# Nanobody variants against a MafI family immunity protein

An aspartate on a helix of the target, a MafI family immunity protein from Pseudomonadota, lies at the center of the binding site. The starting design, a 125-residue nanobody, surrounds it with residues from CDR2 and CDR3, while CDR1 pairs with two target glutamates.

Target sequence: MDIKTKISRFGEGLKGRLEPSIIDYDLEYIGNNEIVLAFEMLCDHIANYNVKLRQDEYNQIICIVNELKLDLNERYQYINPERNP

Starting nanobody sequence: DVQLVESGGGLVQPGGSLRLSCAASGFTDRRYASGWFRQAPGKEREFIGAIYIIDGTTYYADSEQGRFTISRDNSKNTLYLQMNSLRPEDTAVYYCAKRRLFVMPLNRPEFYDYWGQGTLVTVSS

Co-folded model of the target and the binder:
């Protein structure tokens, strides 16, 4: 499964916990080859709308971070379900 | 050259309204969020709310009760804070700030990289 599809499916799975129009707007950037922007916006919205992730969803985020070669840092702990009530 | 300049502060009576502006220049990247903060004398800087530049999504502090509205004008690179039903407790220096998108809370001032000089709002009978 390619990275664009992983991010799109991850975003679609958040509908119901995050406003669908926000997710759709973020995912629109994938079609414009702005994959990192789409992913970073999704993660920021998860943090700031207090979305409760399942552990498997957080694991997907970490996998995407690694696949995109982004810096894995402590800031992703803000959306870790084990650390963020 | 990156710059934020607030304007629109002043003296207003309780129950009044005021609109603050924040002119942004030198920002070429859409990966920013902008925030409004305030600081009353002797108190810590308090988060009011924030807006993502790219999609216009807004967040407000839990303590906000719908009196303040954040908006933007894309054509002028300007952020606004509309304040209604003002109270003496709203007296403070109001700051606009910008930060990059990066998985972190919008309400933490230490995550904002750029700040304006502030504009004073005084609510007094």
């Amino acid at each position: 499964m390619d990275i664009k599809t992983k991010i799109s499916r991850f975003g679609e799975g958040l509908k119901g916990r995050l406003e669908p129009s926000i997710i759709d707007y973020d995912l629109e950037y994938i079609g414009n080859n702005e994959i990192v922007l789409a992913f970073e916006m999704l993660c920021d919205h998860i943090a700031n709308y207090n979305v409760k992730l399942r552990q498997d969803e957080y694991n997907q985020i970490i996998c995407i971070v690694n696949e995109l070669k982004l810096d894995l840092n402590e800031r992703y702990q803000y959306i870790n379900p084990e650390r963020n009530p | 050259d990156v710059q934020l300049v607030e304007s629109g502060g002043g003296l207003v009576q309780p129950g009044g309204s005021l609109r603050l502006s924040c002119a942004a220049s030198g920002f070429t990247d859409r990966r920013y969020a902008s925030g409004w903060f305030r600081q009353a004398p002797g108190k810590e800087r308090e988060f009011i709310g924030a807006i993502y530049i790219i999609d216009g999504t807004t967040y407000y502090a839990d303590s906000e009760q719908g009196r303040f509205t954040i908006s933007r004008d894309n054509s002028k690179n300007t952020l606004y804070l509309q304040m209604n039903s003002l109270r003496p407790e709203d007296t403070a220096v109001y700051y606009c700030a910008k930060r990059r998108l990066f998985v972190m809370p919008l309400n933490r001032p230490e995550f904002y990289d750029y700040w304006g000089q502030g504009t004073l709002v005084t609510v007094s009978s």

Residues are numbered sequentially along each chain, without an antibody numbering scheme, which makes the central aspartate Asp44. All structures are predictions, and the binding outcomes are computed from them rather than measured. Each variant is compared with the reference, meaning the best design up to that point.

## Y52L

Replacing Tyr52 in the binder's CDR2 with leucine decreases predicted affinity. The tyrosine lies against target Asp44 and His45 and forms hydrogen bonds with the Asp44 backbone and with Asn48. Leucine has neither the ring nor the hydroxyl, which may account for the loss, although the variant cannot be placed reliably on the target.

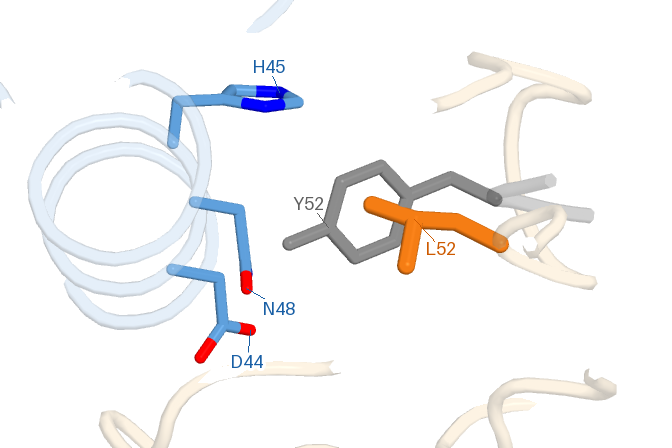
Y52L is shown with the old side chain in gray, the new one in orange, and target Asp44, His45 and Asn48 in blue. Each close-up shows one of several predicted models, with close polar atoms joined by dashes; only those that persist from model to model count as bonds in the text.

## Y59K

Predicted affinity is about the same with Y59K, also in CDR2, and the edit is not retained. Binder Tyr59 rests on target Asn48 and Tyr49. The long aliphatic stem of lysine might replace some of that packing, but the modelled complex is too uncertain to show whether it does.

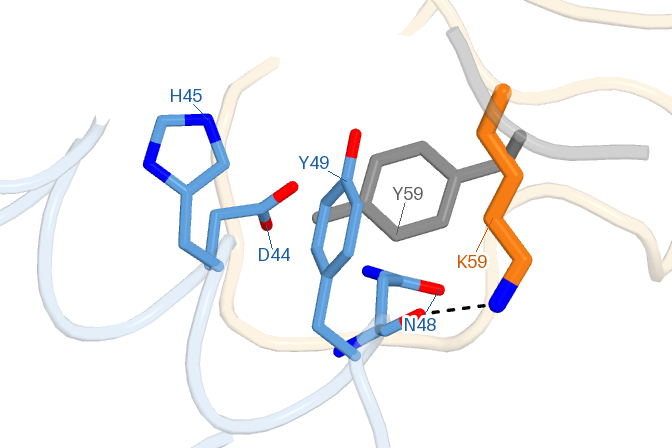
Y59K is shown with target Asp44, His45, Asn48 and Tyr49.

## P105I

The CDR3 edit P105I is computed to be unfavorable. Binder Pro105 sits against target Tyr78, a common pairing of proline with an aromatic ring. No dependable pose emerges for the variant, but proline also restricts the backbone, so isoleucine may disturb both the contact and the shape of the loop.

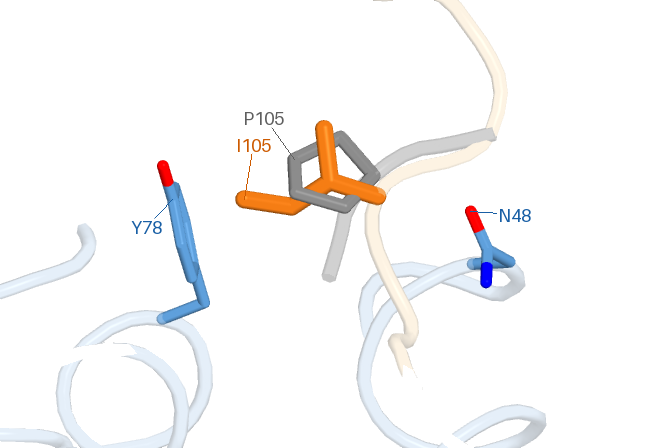
P105I is laid onto the earlier design's pose, beside target Asn48 and Tyr78.

## V103G

With V103G in CDR3, predicted affinity increases greatly. Binder Val103 touches target Cys43, Tyr76 and Ile79, and its backbone forms a hydrogen bond with Asp44. Glycine keeps only that bond. Elsewhere, binder Tyr52 gains contact with target Met41 but loses its bond to Asn48, binder Arg31 leaves target Leu37, and binder Asp55 is no longer near the like charge of target Asp26.

Lost packing is an unlikely source of benefit, so glycine may instead let the loop settle with less strain around Asp44. This variant becomes the reference.

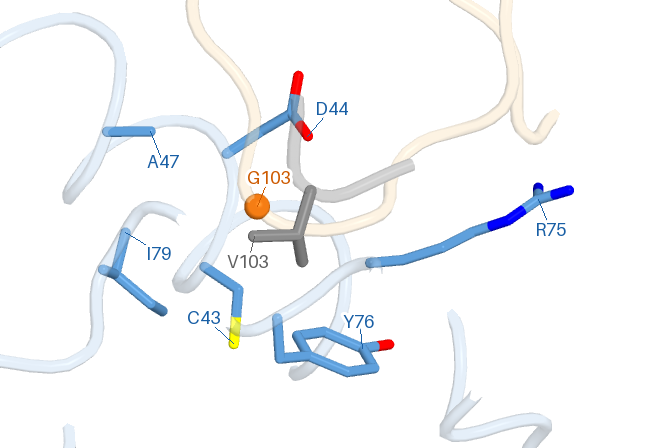
V103G is shown among target Cys43, Asp44, Ala47, Arg75, Tyr76 and Ile79.

## L106D

Predicted affinity decreases sharply with L106D. Leu106 in the binder's CDR3 holds target Asn48 through both side-chain packing and a backbone hydrogen bond. The variant's binding geometry is unresolved, but aspartate plausibly removes useful nonpolar surface while bringing a negative charge toward an already acidic site.

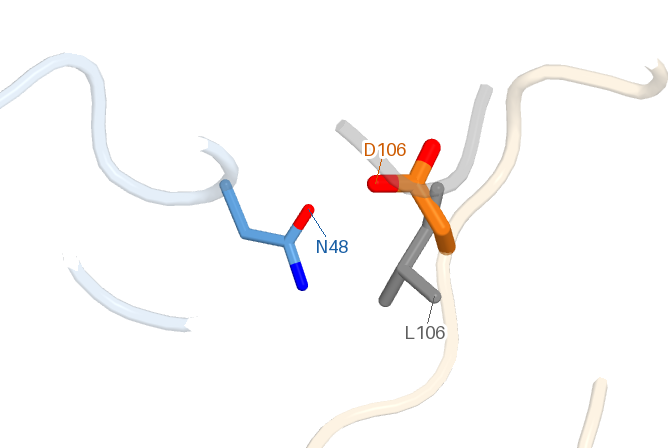
L106D is shown next to target Asn48.

## R99F

R99F is computed to be strongly unfavorable. In the reference, CDR3 residue Arg99 forms a salt bridge with target Asp44, which phenylalanine cannot do. Leaving this enclosed carboxylate without its positive partner is a likely cause, though there is no trustworthy model of the variant complex to confirm it.

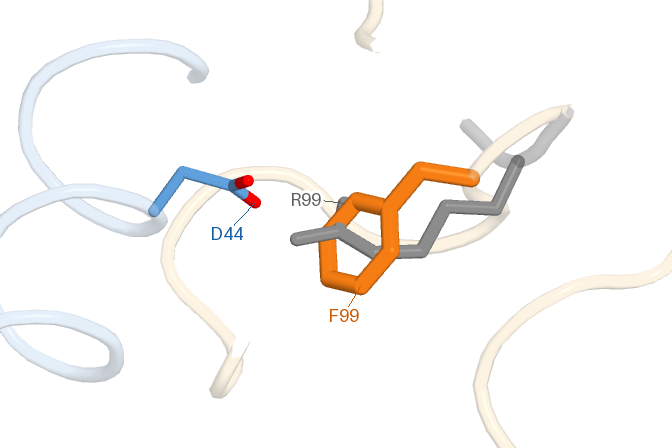
R99F is superimposed on the earlier design's pose, with target Asp44.

## F102M

Exchanging Phe102 in the binder's CDR3 for methionine leaves predicted affinity essentially unchanged. Both residues lean on target Arg75 and bond to Asp44 through their backbone. Methionine adds a main-chain hydrogen bond with target Tyr76, while binder Tyr52 loses contact with target His45. A flexible nonpolar chain appears to serve about as well as the ring, and the reference keeps phenylalanine.

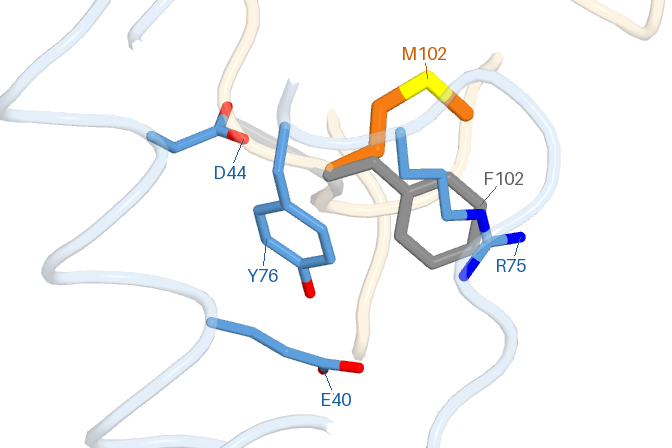
F102M is shown with target Glu40, Asp44, Arg75 and Tyr76.

## I54V

The CDR2 edit I54V increases predicted affinity. Isoleucine and valine contact the same hydrophobic patch, made of target Tyr29, Leu37 and Met41, so the contacts do not explain the difference. Valine, smaller by one methylene group, may simply fit the space more easily. The edit is carried forward alongside V103G.

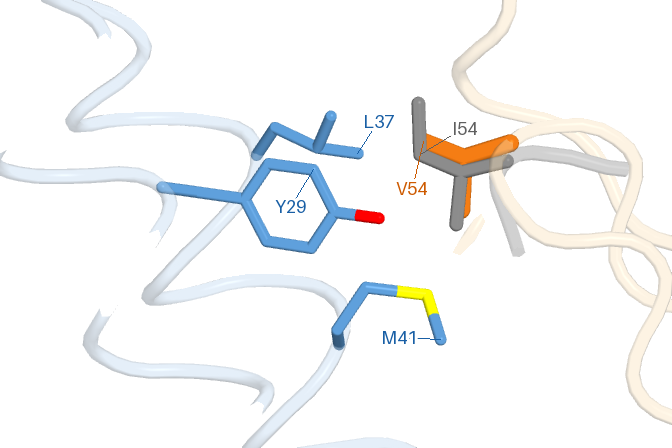
I54V is shown against target Tyr29, Leu37 and Met41.

## G103F

G103F is computed to be roughly neutral. Phenylalanine preserves the backbone bond to target Asp44 and adds packing against Glu40, Cys43, Asp44, Arg75 and Tyr76. Binder Arg31 and Thr57 also gain contacts, with target Leu37 and Ile22 respectively.

Other changes may offset these gains: binder Met104 loses a backbone bond to target Asp44, binder Phe111 leaves target Tyr78, and binder Asp55 again approaches target Asp26. There is evidently room for a large residue in the model, but glycine stays in the reference.

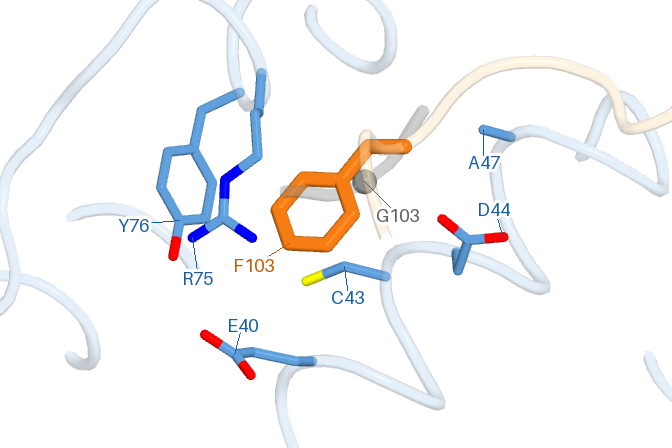
G103F is shown among target Glu40, Cys43, Asp44, Ala47, Arg75 and Tyr76.

## L101H

A large decrease in predicted affinity follows L101H in CDR3. Binder Leu101 lies across target Glu40, Met41 and Asp44, whereas histidine finds no stable partner. The neighboring binder Phe102 loses its hold on target Asp44 and Arg75, and binder Val54 leaves target Leu37. New contacts, including a hydrogen bond from binder Tyr59 to target His45, do not compensate. The polar ring seems a poor match for the surface that leucine covers.

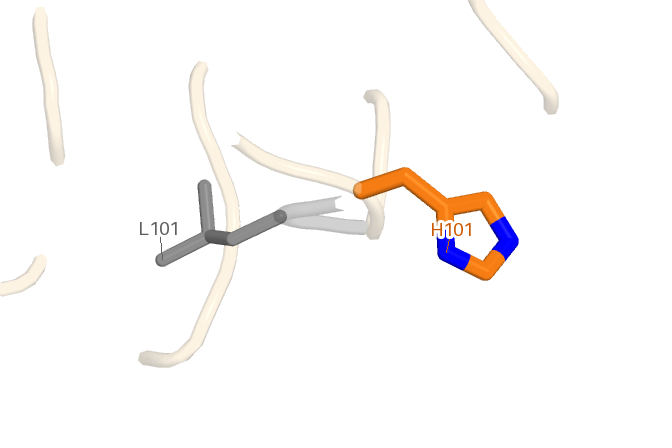
L101H is shown with the old binder laid onto the new pose, where no target residue is near enough to be drawn.

## D113W

Tryptophan in place of binder Asp113, near the end of CDR3, is computed to be unfavorable. Neither residue makes a persistent contact with the target, so the interface offers no direct explanation. An indirect effect on the loop is possible.

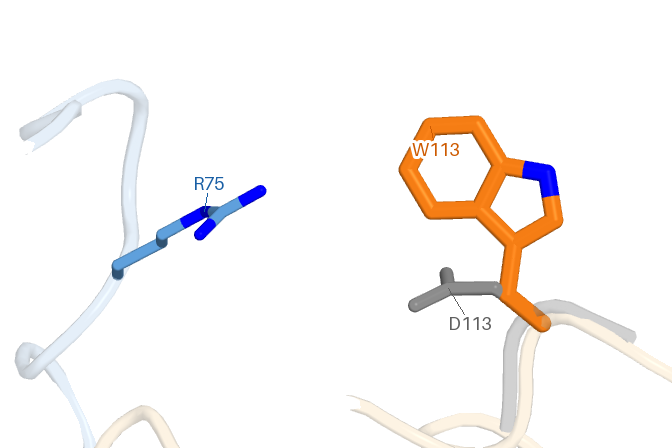
D113W is shown with target Arg75.

## L101K

L101K decreases predicted affinity steeply. Lysine abandons the leucine's contacts with target Glu40, Met41 and Asp44, instead forming a salt bridge with Asp71 and lying along Arg75. The nanobody shifts as well. Binder Arg31 switches from target Glu40 to Glu34, binder Arg30 loses its bridge to that glutamate, and binder Phe102 loses its backbone bond to target Asp44.

Although the backbone of binder Val54 gains bonds to target Tyr25 and Tyr29, the new polar contacts appear to be worth much less than the arrangement they replace.

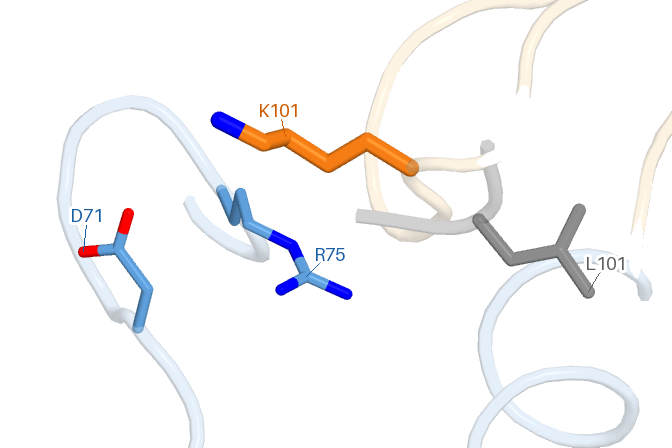
L101K is shown with the old binder laid onto the new pose, near target Asp71 and Arg75.

## L101W

The edit L101W is computed to be highly unfavorable. The variant yields no credible pose, so its contacts are unknown. Tryptophan is largely nonpolar, which suggests that hydrophobicity alone is insufficient here and that the surface over target Glu40, Met41 and Asp44 also selects for the size and shape of leucine.

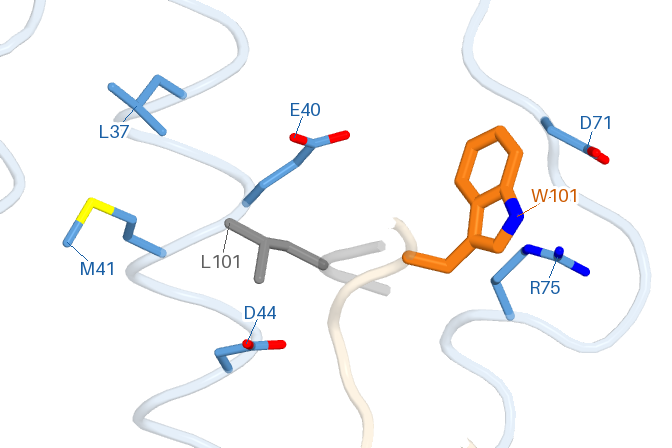
L101W is shown with target Leu37, Glu40, Met41, Asp44, Asp71 and Arg75.

## T57R

Predicted affinity increases with T57R in CDR2. Binder Thr57 has no lasting target contact in the reference, but the longer arginine lies against target Tyr25 and forms a salt bridge with Asp26. Binder Asp55 gains a hydrogen bond to target Tyr29, while binder Val54 loses contact with target Met41.

Arginine probably suits this edge of the site because it can engage an aromatic ring and an adjacent carboxylate at once. The reference now carries I54V+T57R+V103G.

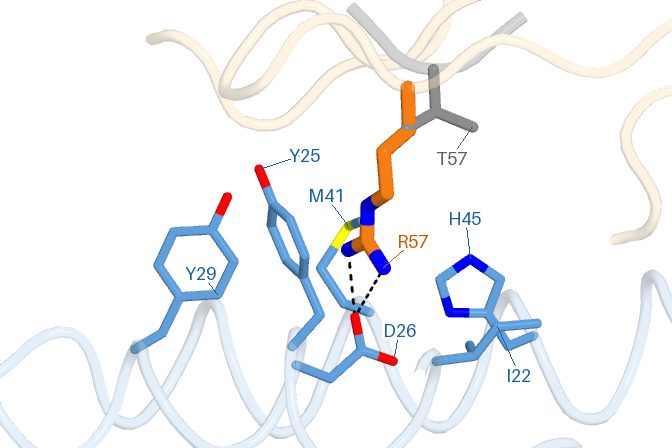
T57R is shown with target Ile22, Tyr25, Asp26, Tyr29, Met41 and His45.

## L101Y

Tyrosine at binder position 101 decreases predicted affinity. It contacts target Arg75 instead of Glu40, Met41 and Asp44. Binder Phe102 moves the opposite way, from Arg75 onto Glu40 and Met41, and binder Tyr52 regains its bond to target Asn48. This partial refilling of the vacated patch may soften the loss relative to the other edits at this position, but leucine remains preferred.

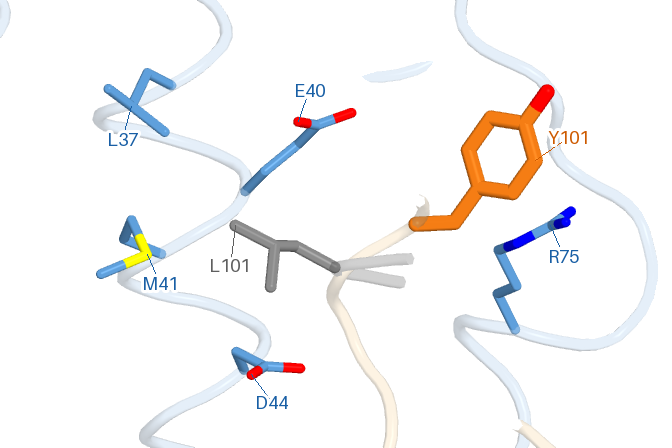
L101Y is shown with target Leu37, Glu40, Met41, Asp44 and Arg75.

## G103L

G103L is computed to be strongly unfavorable. Leucine keeps the backbone bond to target Asp44 and adds contacts with Cys43, Arg75, Tyr76 and Ile79, while binder Val54 leaves target Leu37. Bulk alone cannot explain the result, since phenylalanine is tolerated in an earlier reference. Valine and leucine both reach target Ile79 and both fare much worse than glycine, so branched aliphatic side chains may fit awkwardly here.

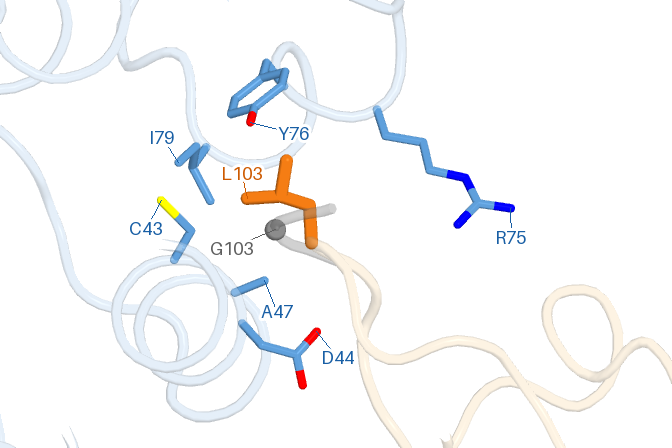
G103L is shown among target Cys43, Asp44, Ala47, Arg75, Tyr76 and Ile79.

## R57I

Replacing binder Arg57 with isoleucine greatly decreases predicted affinity. The contact with target Tyr25 and the salt bridge to Asp26 disappear, and isoleucine makes no consistent contact of its own. Binder Asp55 and Pro105 also lose contacts with target Tyr29 and Ala47, respectively, and added packing by binder Val54 and Tyr59 does not make up the difference. Together with the threonine result, this suggests that the position rewards reach and positive charge.

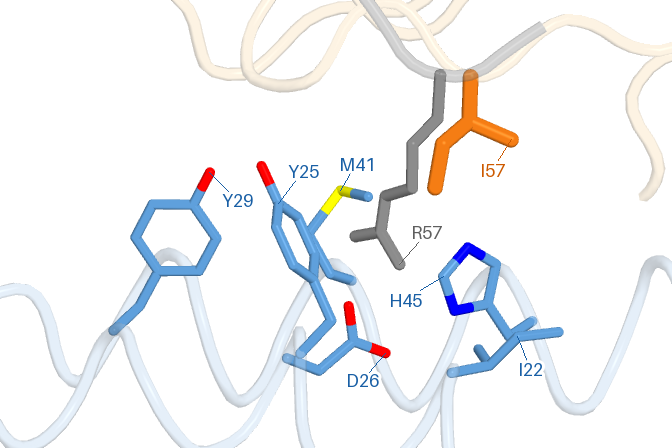
R57I is shown with target Ile22, Tyr25, Asp26, Tyr29, Met41 and His45.

## D113Y

Predicted affinity holds about steady with D113Y, and the edit is not adopted. Like the binder's aspartate, tyrosine does not engage the target in any sustained way. That fits a position outside the interface, though it leaves unexplained why tyrosine is tolerated and tryptophan is not.

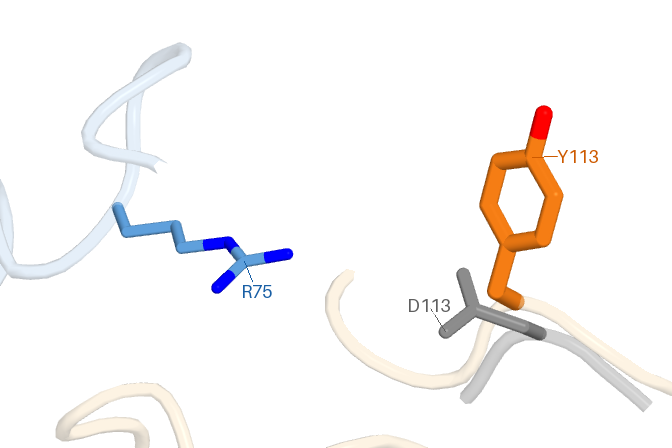
D113Y is shown with target Arg75.

## I54V+T57R+V103G

The best design overall carries I54V+T57R+V103G. Its predicted affinity is far higher than that of the starting nanobody, and its interface is modelled with confidence.

Final nanobody sequence: DVQLVESGGGLVQPGGSLRLSCAASGFTDRRYASGWFRQAPGKEREFIGAIYIVDGRTYYADSEQGRFTISRDNSKNTLYLQMNSLRPEDTAVYYCAKRRLFGMPLNRPEFYDYWGQGTLVTVSS

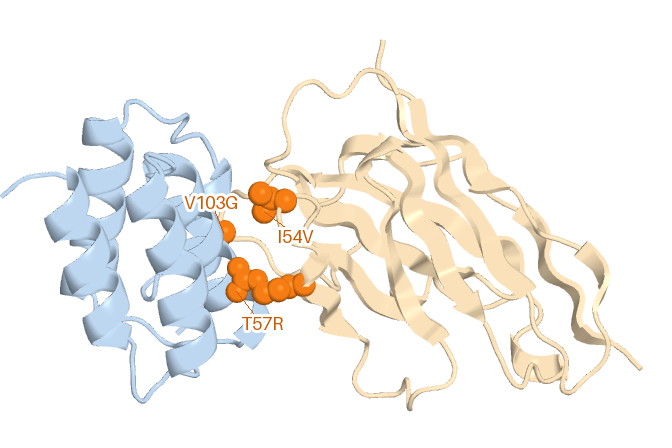
The final complex is shown with the target in pale blue, the binder in pale orange and the side chains that differ from the start as orange spheres.

## What the target wants from a binder

The predictions favor a binder that encloses target Asp44, using a salt bridge from Arg99, a hydrogen bond from Tyr52 and backbone hydrogen bonds from residues 102 to 104. Around this polar center they favor compact nonpolar side chains: binder Leu101 over target Glu40 and Met41, Val54 on target Tyr29 and Leu37, Pro105 against target Ala47 and Tyr78, and Leu106 on target Asn48. Glycine suits position 103, where phenylalanine does about as well.

At the acidic rim, the predictions favor a long, positive side chain at binder position 57 to reach target Tyr25 and Asp26. Binder Arg30 and Arg31 similarly pair with target Glu34 and Glu40, although no variant tests them. Lysine at binder position 59, methionine at 102 and tyrosine at 113 are tolerated without computed benefit.

The predictions disfavor valine or leucine at 103, aromatic or charged replacements for Leu101, aspartate at 106 and tryptophan at 113, as well as the nonpolar substitutes tried for Tyr52, Arg57, Arg99 and Pro105. Added contacts do not by themselves increase predicted affinity, and appear to help only when the fit around target Asp44 is preserved.